A leucine in one loop of the target, a transposase from Betaproteobacteria, sits among the side chains of a 115-residue nanobody, next to a helical surface rich in acidic residues. All structures and outcomes described here come from computation, not from experiment.

Target sequence: MAGLATIEEFEEDLEALYETHPDVAGLIDALIEELGNDEDYLQTLLDDVPKWHFMYQPAFEFKLFSEARKSNRSIYSLKLYDLDGSKIPFRVFVTYDRAVNEYLVLSVQPRKTCYDTSTADYRDLCDRYDRLNIFAH

Starting nanobody: QVQLVESGGALVQPGGSLRLSCAASGFTVSRATARWYRQAPGKEREWVAGMLISLSYTSYEDSVKGRFTISRDDARNTVYLQMNSLKPEDTAVYYCNVSREGEYWGQGTQVTVSS

The predicted pose of the binder on its target:
């Protein structure tokens, strides 16, 4: 069955977000916890990408992060929706390790800057991904 | 058979309070999202408040923040909307919506705020 885990750096991102945007951090925390307890749902998450999971609680869109794909990195984004149907102004980045059938939550970043590949934040996301060496196992 | 039954709508004076109830039968509201919507005559239905029931995360439309509170009672399988400091612009039919793997709506309850 598929699993979900977080890396330490994501937990640090989330702690910082609780200080500045506690409602957003709480919603992200809720989605990650709910998915982590939902092995059946995780098993099917990659079957249909991109997809809007509007009935999931909280709702989210799951899609390939095309900027990372251009440099041969398989990173996906979670775009969360608040309870009023609006998108939150942050993106959560995850990768999938096929060898052990596990998703790894890497980062949370503001929407406005997360697509700019010239930033230190983008480089940091790539460094987090690269250190995992997820296909060596 | 899944049903949502709303109650508690009434005529009240400005500044008054009401509590709306949304009682569920045929399924459990735990691990669901509960939402309240309202629709005034001649206007589109608008979202008012929501709750991720398993995590007690709540969110409110700006005009009702601090006046309305969504809550639940697991033993009664019921979601509530406590409405305080009511204003004439709160006049509407209020609808309960509960979702998880399916979406369910109540029939609505009328709230009228008038002197």
């Amino acid at each position: 069955m598929a699993g979900l885990a977080t890396i330490e750096e994501f937990e640090e991102d989330l702690e910082a977000l609780y200080e500045t945007h506690p409602d957003v951090a709480g919603l992200i925390d809720a989605l990650i916890e709910e998915l982590g307890n939902d092995e059946d749902y995780l098993q099917t998450l990659l079957d249909d990408v991109p997809k809007w999971h509007f009935m999931y609680q909280p709702a989210f869109e799951f899609k390939l992060f095309s900027e990372a794909r251009k440099s041969n990195r398989s990173i996906y984004s979670l775009k969360l929706y608040d309870l009023d149907g609006s998108k939150i102004p942050f993106r959560v980045f995850v990768t999938y390790d096929r060898a052990v059938n596990e998703y790894l939550v890497l980062s949370v970043q503001p929407r406005k800057t997360c697509y700019d590949t010239s930033t230190a934040d983008y480089r940091d996301l790539c460094d987090r991904y690269d250190r995992l060496n997820i296909f060596a196992h | 058979q899944v049903q949502l039954v709303e109650s508690g709508g009434a005529l009240v004076q400005p500044g008054g309070s009401l509590r709306l109830s949304c009682a569920a039968s045929g399924f459990t509201v735990s691990r669901a999202t509960a939402r309240w919507y309202r629709q005034a005559p001649g206007k589109e239905r608008e979202w008012v408040a929501g709750m991720l029931i398993s995590l007690s995360y709540t969110s409110y439309e700006d005009s009702v923040k601090g006046r309305f509170t969504i809550s639940r009672d697991d033993a009664r399988n019921t979601v509530y909307l406590q409405m305080n400091s009511l204003k004439p612009e709160d006049t509407a039919v209020y609808y309960c919506n509960v979702s998880r793997e399916g979406e369910y709506w109540g029939q609505g309850t009328q709230v009228t705020v008038s002197s």

Numbering runs sequentially along each chain, not by an antibody scheme. The leucine is the target's Leu83. Its backbone hydrogen-bonds to the binder's Arg35 (CDR1) and Trp47 (framework), and Trp47, Leu52 and Tyr57 pack against it. The binder's Tyr57 also hydrogen-bonds to the target's Asp82, Thr33 does so to Gln57, Leu55 rests on Ala30, and Arg100 forms a salt bridge with Glu34. Each round makes replacements in the template, the best binder so far.

The first round changes glutamate 101 to tyrosine in CDR3, which is predicted to impair binding. The glutamate only grazes the target's Met55, yet with a neutral aromatic ring in its place the model cannot position the binder reliably. So faint a contact does not explain the loss. The template is unchanged.

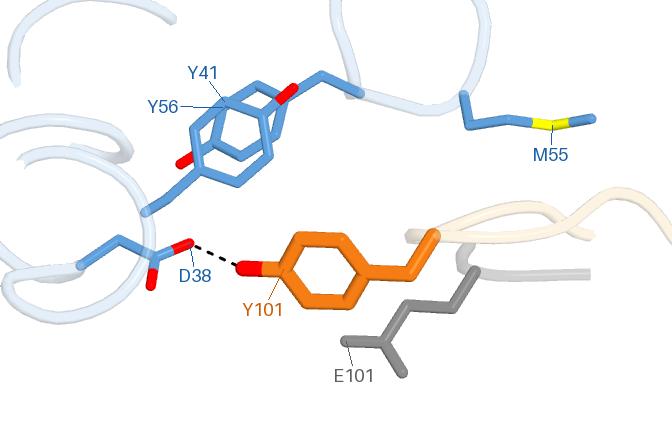
Glutamate 101 to tyrosine near the target's Asp38, Tyr41, Met55 and Tyr56, with the old side chain in gray, the new one in orange and target residues in blue. In every panel, a dashed line is a polar contact in that particular model; the text counts only contacts that most of the models share.

Per the model, changing threonine 58 to lysine in CDR2 probably enhances recognition of the target. Neither side chain keeps a steady contact with it. Added positive charge may suit such an acidic partner at a distance, but the contacts offer no explanation. Lys58 joins the template.

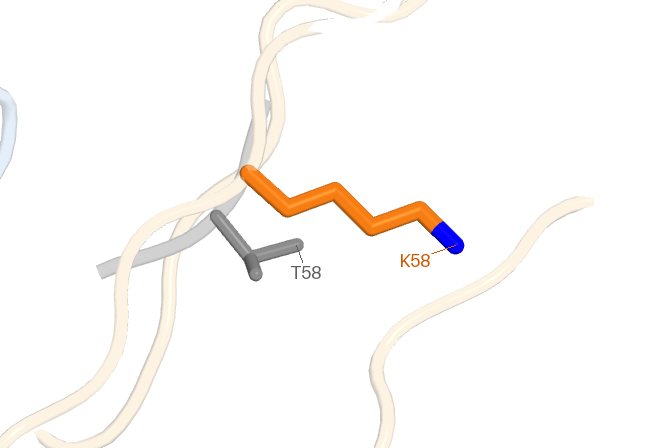
Threonine 58 to lysine, with no target residue close enough to be drawn.

If serine 59 is changed to methionine, the target is expected to find the binder a far looser partner. This CDR2 serine lies at the edge of the target's Asp82 and Leu83, and the variant has no dependable placement. A long side chain may crowd that loop. Ser59 stays.

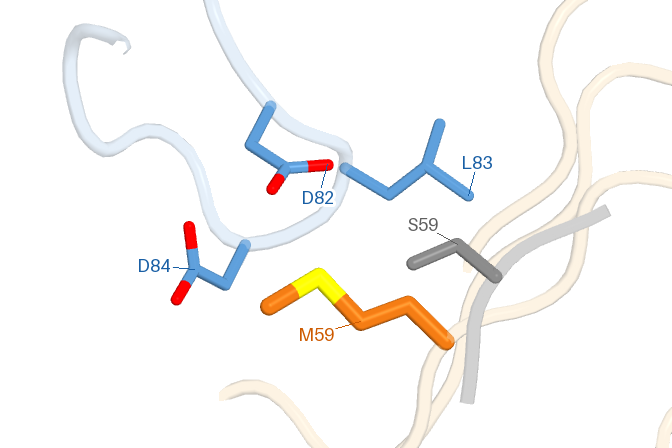
Serine 59 to methionine beside the target's Asp82, Leu83 and Asp84.

Methionine 51 to threonine, in CDR2: a worse binder by prediction. Both residues just brush the target's Leu83, and the differences lie elsewhere. The hydrogen bond to the target's Gln57 passes from Thr33 to Arg35, while the binder's Leu55 leaves Ala30 and its Tyr57 leaves Asp23. Methionine may support the shape of CDR2, and it is retained.

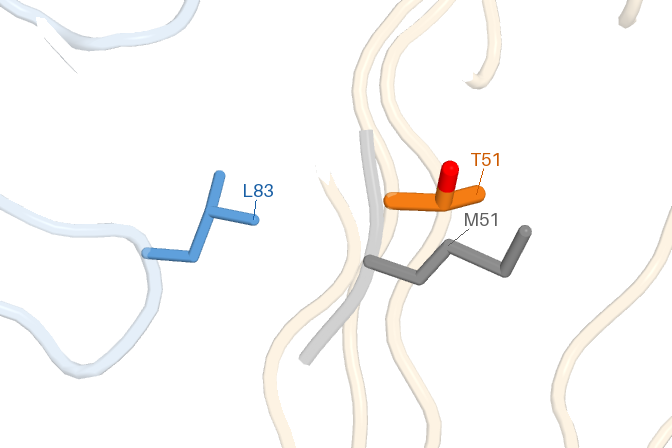
Methionine 51 to threonine near the target's Leu83.

The variant combining leucine 52 to asparagine with serine 99 to threonine, set against the template, is modelled as a much weaker binder. In CDR2, Leu52 packs against the target's Gln57, Pro58 and Leu83, whereas Ser99 in CDR3 hardly reaches Gln57. No reliable complex emerges. A short polar asparagine plausibly fills the leucine's space poorly, but the two effects cannot be separated. Neither replacement is kept.

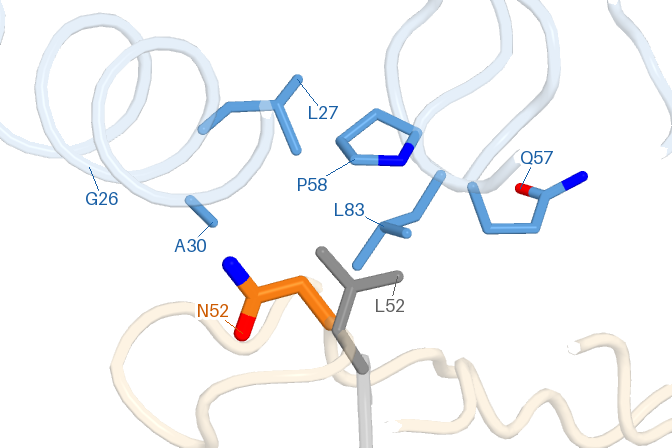
Leucine 52 to asparagine, with the target's Gly26, Leu27, Ala30, Gln57, Pro58 and Leu83.

Changing methionine 51 to aspartate together with glycine 102 to methionine is predicted to impair binding. Position 51 still grazes the target's Leu83, and position 102 in CDR3 still grazes Met55, so the contacts do not explain the result. It fits a structural role for Met51, though losing the flexible glycine could also matter. The template stands.

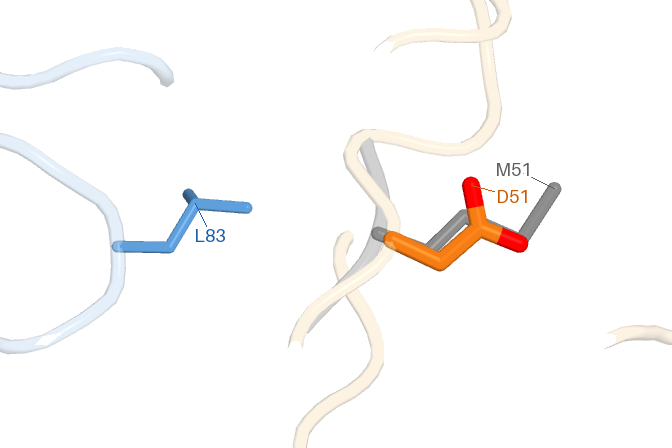
Methionine 51 to aspartate near the target's Leu83.

Per the model, tyrosine 57 to methionine probably does severe harm to recognition of the target. This CDR2 tyrosine lies against the target's Asp23, Gly26, Leu27 and Leu83 and hydrogen-bonds to Asp82, linking a helix to the neighboring strand and loop. Methionine has neither the flat ring nor the hydroxyl, which may be why the variant finds no settled position. Tyr57 stays.

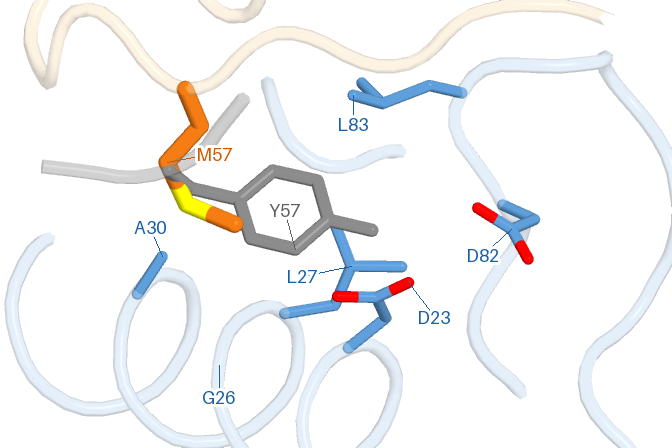
Tyrosine 57 to methionine among the target's Asp23, Gly26, Leu27, Ala30, Asp82 and Leu83.

With leucine 52 changed to arginine, the target is expected to find the binder a tighter partner. The leucine packs against the target's Gln57, Pro58 and Leu83. The arginine keeps Leu83, adds packing on Leu27 and Glu34, and forms a salt bridge with Glu34. Its long aliphatic stem and charged tip appear well matched to a hydrophobic patch with an acidic rim.

The whole binder shifts as well. Its Arg31 gains salt bridges with the target's Asp38 and Asp40, and the backbone of Ile53 hydrogen-bonds to Glu34. In exchange, Thr33 loses its bond to Gln57, Leu55 leaves Ala30, and Tyr57 leaves Asp23. Arg52 enters the template.

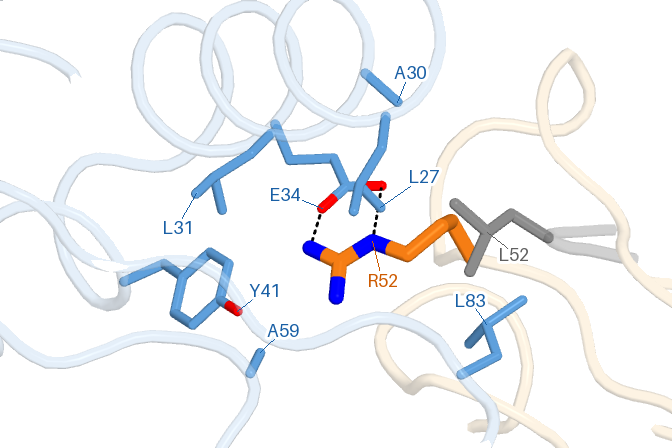
Leucine 52 to arginine, with the target's Leu27, Ala30, Leu31, Glu34, Tyr41, Ala59 and Leu83.

Glutamate 101 to tyrosine, now on the shifted template: a worse binder by prediction. Here the glutamate packs on the target's Thr44 and makes a backbone hydrogen bond with Tyr56. Tyrosine keeps the packing but loses the bond. That loss may contribute, although tyrosine also fared worse before the bond existed. Glu101 is retained.

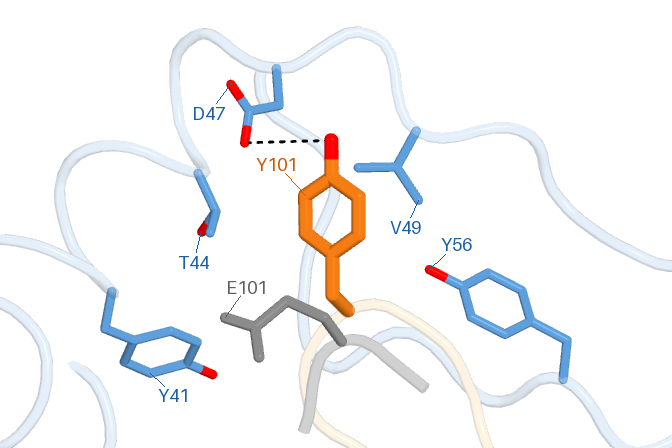
Glutamate 101 to tyrosine, with the target's Tyr41, Thr44, Asp47, Val49 and Tyr56.

The tyrosine 57 to tryptophan variant, compared with the template, is modelled as a far weaker binder and cannot be placed with confidence. Tyrosine fits against the target's Gly26, Leu27 and Leu83 while bonding to Asp82. Tryptophan is aromatic too, but bulkier and without the hydroxyl. Taken with the methionine result, this suggests that the site needs tyrosine's particular shape and hydrogen bond, so Tyr57 remains.

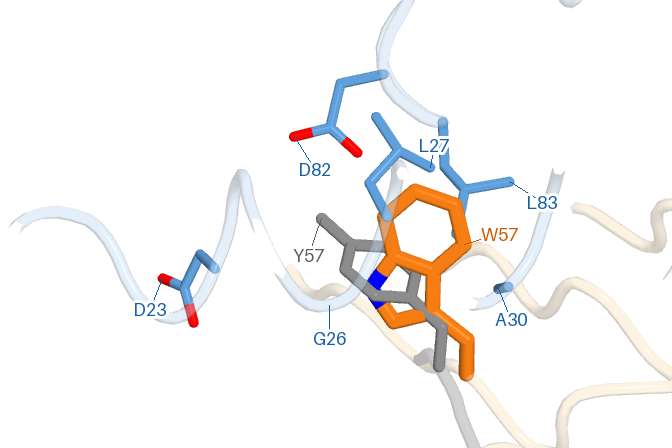
Tyrosine 57 to tryptophan, laid onto the earlier design's pose, with the target's Asp23, Gly26, Leu27, Ala30, Asp82 and Leu83.

Changing alanine 34 to serine along with serine 54 to alanine is predicted to improve binding. The binder's position 34, in CDR1, has no steady target contact either way. In CDR2, Ala54 keeps the serine's packing on the target's Ala30 and Glu34 and its backbone hydrogen bond to Glu34, but gives up a bond to Glu33. The binder's Glu101 also loses its backbone bond to Tyr56. These losses do not explain a gain, and neither replacement can be credited alone. Both go into the template.

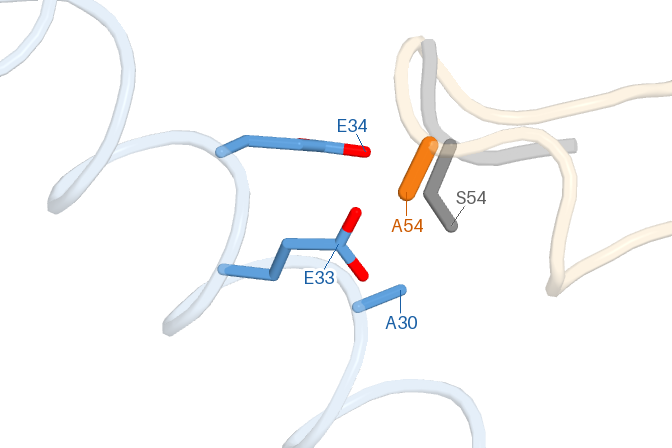
Serine 54 to alanine against the target's Ala30, Glu33 and Glu34.

Per the model, alanine 54 to lysine probably impairs recognition of the target greatly. Lysine preserves the alanine's contacts with the target's Ala30 and Glu34, and adds packing and a salt bridge with Glu33, so the contacts do not account for the drop. Confining a long, charged side chain against this helix may cost more than the bridge returns. Ala54 stays.

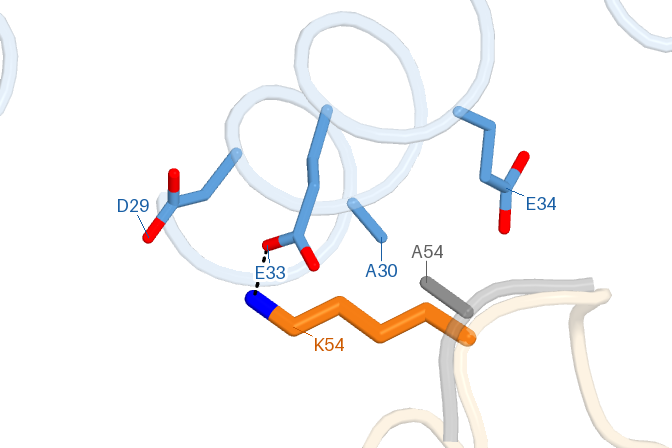
Alanine 54 to lysine, with the target's Asp29, Ala30, Glu33 and Glu34.

If glycine 50 becomes phenylalanine, the target is expected to find the binder a much looser partner. The glycine, at the start of CDR2, only skims the target's Leu83, and the variant yields no trustworthy complex. A large ring probably takes up room that Leu83 or the surrounding binder side chains need. Gly50 is kept.

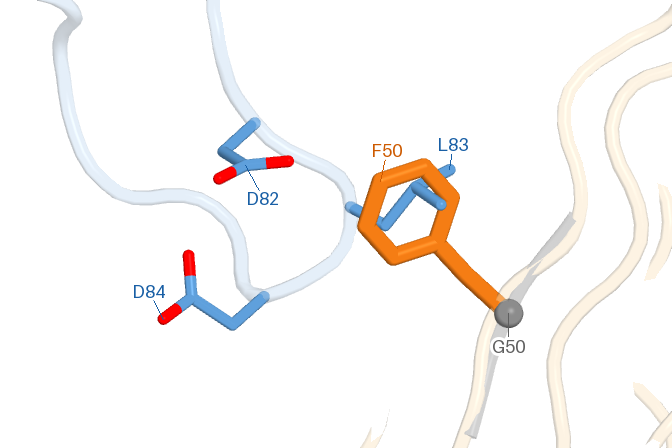
Glycine 50 to phenylalanine, laid onto the earlier design's pose, with the target's Asp82, Leu83 and Asp84.

Serine 56 to aspartate, in CDR2: a worse binder by prediction. Serine lightly touches the target's Ala30 and Glu33, while aspartate holds no steady contact. Repulsion between the new carboxylate and Glu33 is a likely reason. The template keeps Ser56.

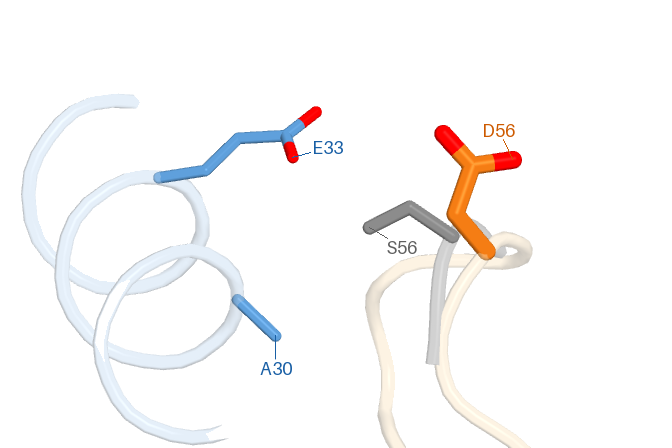
Serine 56 to aspartate near the target's Ala30 and Glu33.

The variant carrying both alanine 54 to glutamate and arginine 100 to aspartate is modelled as a far weaker binder than the template. Glu54 keeps its contacts with the target's Glu34 but no longer packs on Ala30. In CDR3, Arg100 forms a salt bridge with the target's Asp38 and packs on Tyr41, and aspartate does neither. The binder's Arg35 also stops packing on Leu83. Both replacements bring negative charge toward an acidic surface, so either could be responsible, and both are dropped.

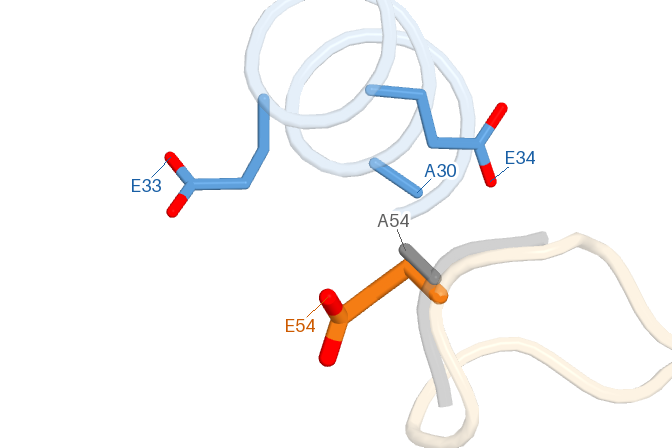
Alanine 54 to glutamate beside the target's Ala30, Glu33 and Glu34.

Changing alanine 54 to valine is predicted to make little difference to binding. Valine retains the contacts with the target's Ala30 and Glu34 and adds packing on Glu33, while the binder's Tyr57 gains a hydrogen bond to the backbone of Asp23. The position seems to accept compact, uncharged side chains, but the extra contacts bring no clear benefit. Ala54 remains in the template.

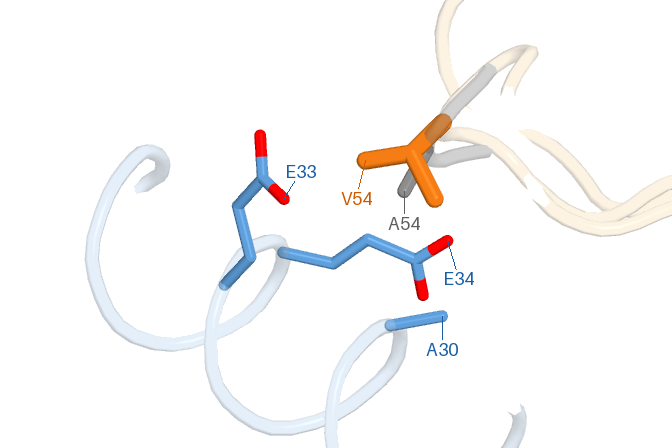
Alanine 54 to valine against the target's Ala30, Glu33 and Glu34.

Per the model, arginine 35 to leucine probably impairs recognition of the target. Both side chains pack against the target's Leu83, but only arginine can hydrogen-bond to its backbone. New packing between the binder's Trp105 and the target's Met55 apparently does not make up for that bond. Arg35 stays.

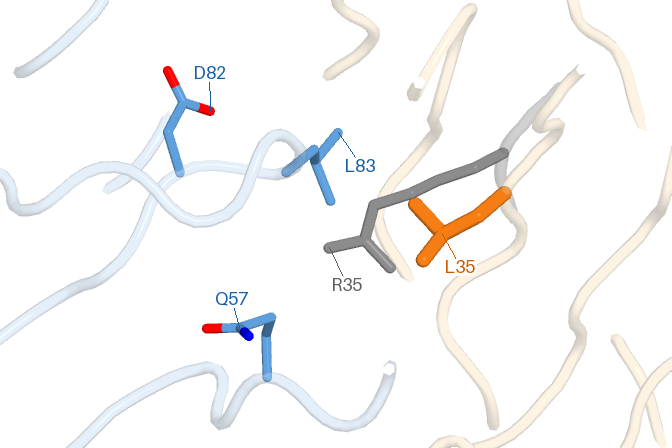
Arginine 35 to leucine, with the target's Gln57, Asp82 and Leu83.

With glycine 50 changed to alanine and arginine 100 to methionine, the target is expected to find the binder a far looser partner. The model gives no reliable placement. Alanine adds a methyl group where glycine skims the target's Leu83, and methionine cannot reproduce the arginine's salt bridge with Asp38, even if it could pack on Tyr41. Crowding, lost charge or both may be at fault. The template is unchanged.

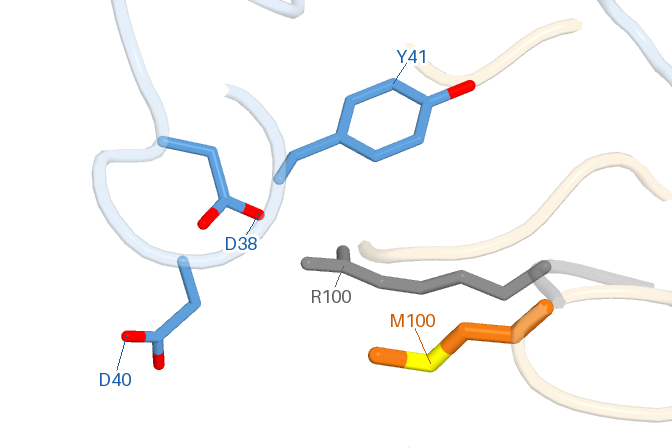
Arginine 100 to methionine, laid onto the earlier design's pose, with the target's Asp38, Asp40 and Tyr41.

The best design overall carries four replacements: alanine 34 to serine, leucine 52 to arginine, serine 54 to alanine and threonine 58 to lysine. It is predicted to bind far better than the starting nanobody, and its interface is modelled with confidence.

Final sequence: QVQLVESGGALVQPGGSLRLSCAASGFTVSRATSRWYRQAPGKEREWVAGMRIALSYKSYEDSVKGRFTISRDDARNTVYLQMNSLKPEDTAVYYCNVSREGEYWGQGTQVTVSS

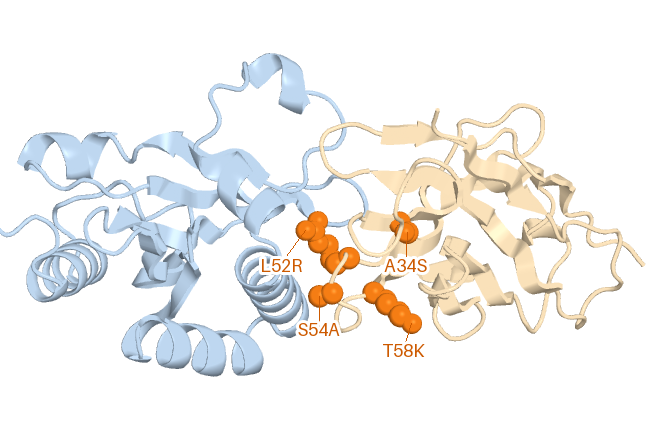
The whole final complex, with the target in pale blue, the binder in pale orange and side chains that differ from the start as orange spheres.

For this target, the predictions favor a binder that surrounds Leu83 and meets the nearby acids with well-placed arginines. Around Leu83, that means Arg35 and Trp47 to bond to the backbone, and tyrosine at 57 to pack against Gly26 and Leu27 while bonding to Asp82. Arginine at 52 connects this patch to the target's Glu34 and Tyr41. The binder's Arg31 pairs with Asp38 and Asp40, and Arg100 with Asp38. The backbone at positions 53 and 54 bonds to Glu34, with a compact side chain such as alanine or valine at 54. At the periphery, the binder's Glu101 and Glu103 rest on Thr44 and Tyr56.

The predictions also favor keeping Met51 and Lys58, although neither makes much direct contact. They argue against bulk at positions 50 and 59, tyrosine at 101, and new acidic residues facing the acidic patch, at 56 and probably at 54 and 100. Positive charge appears to help only where it fits: lysine at 54 makes its salt bridge and is still predicted to bind far worse.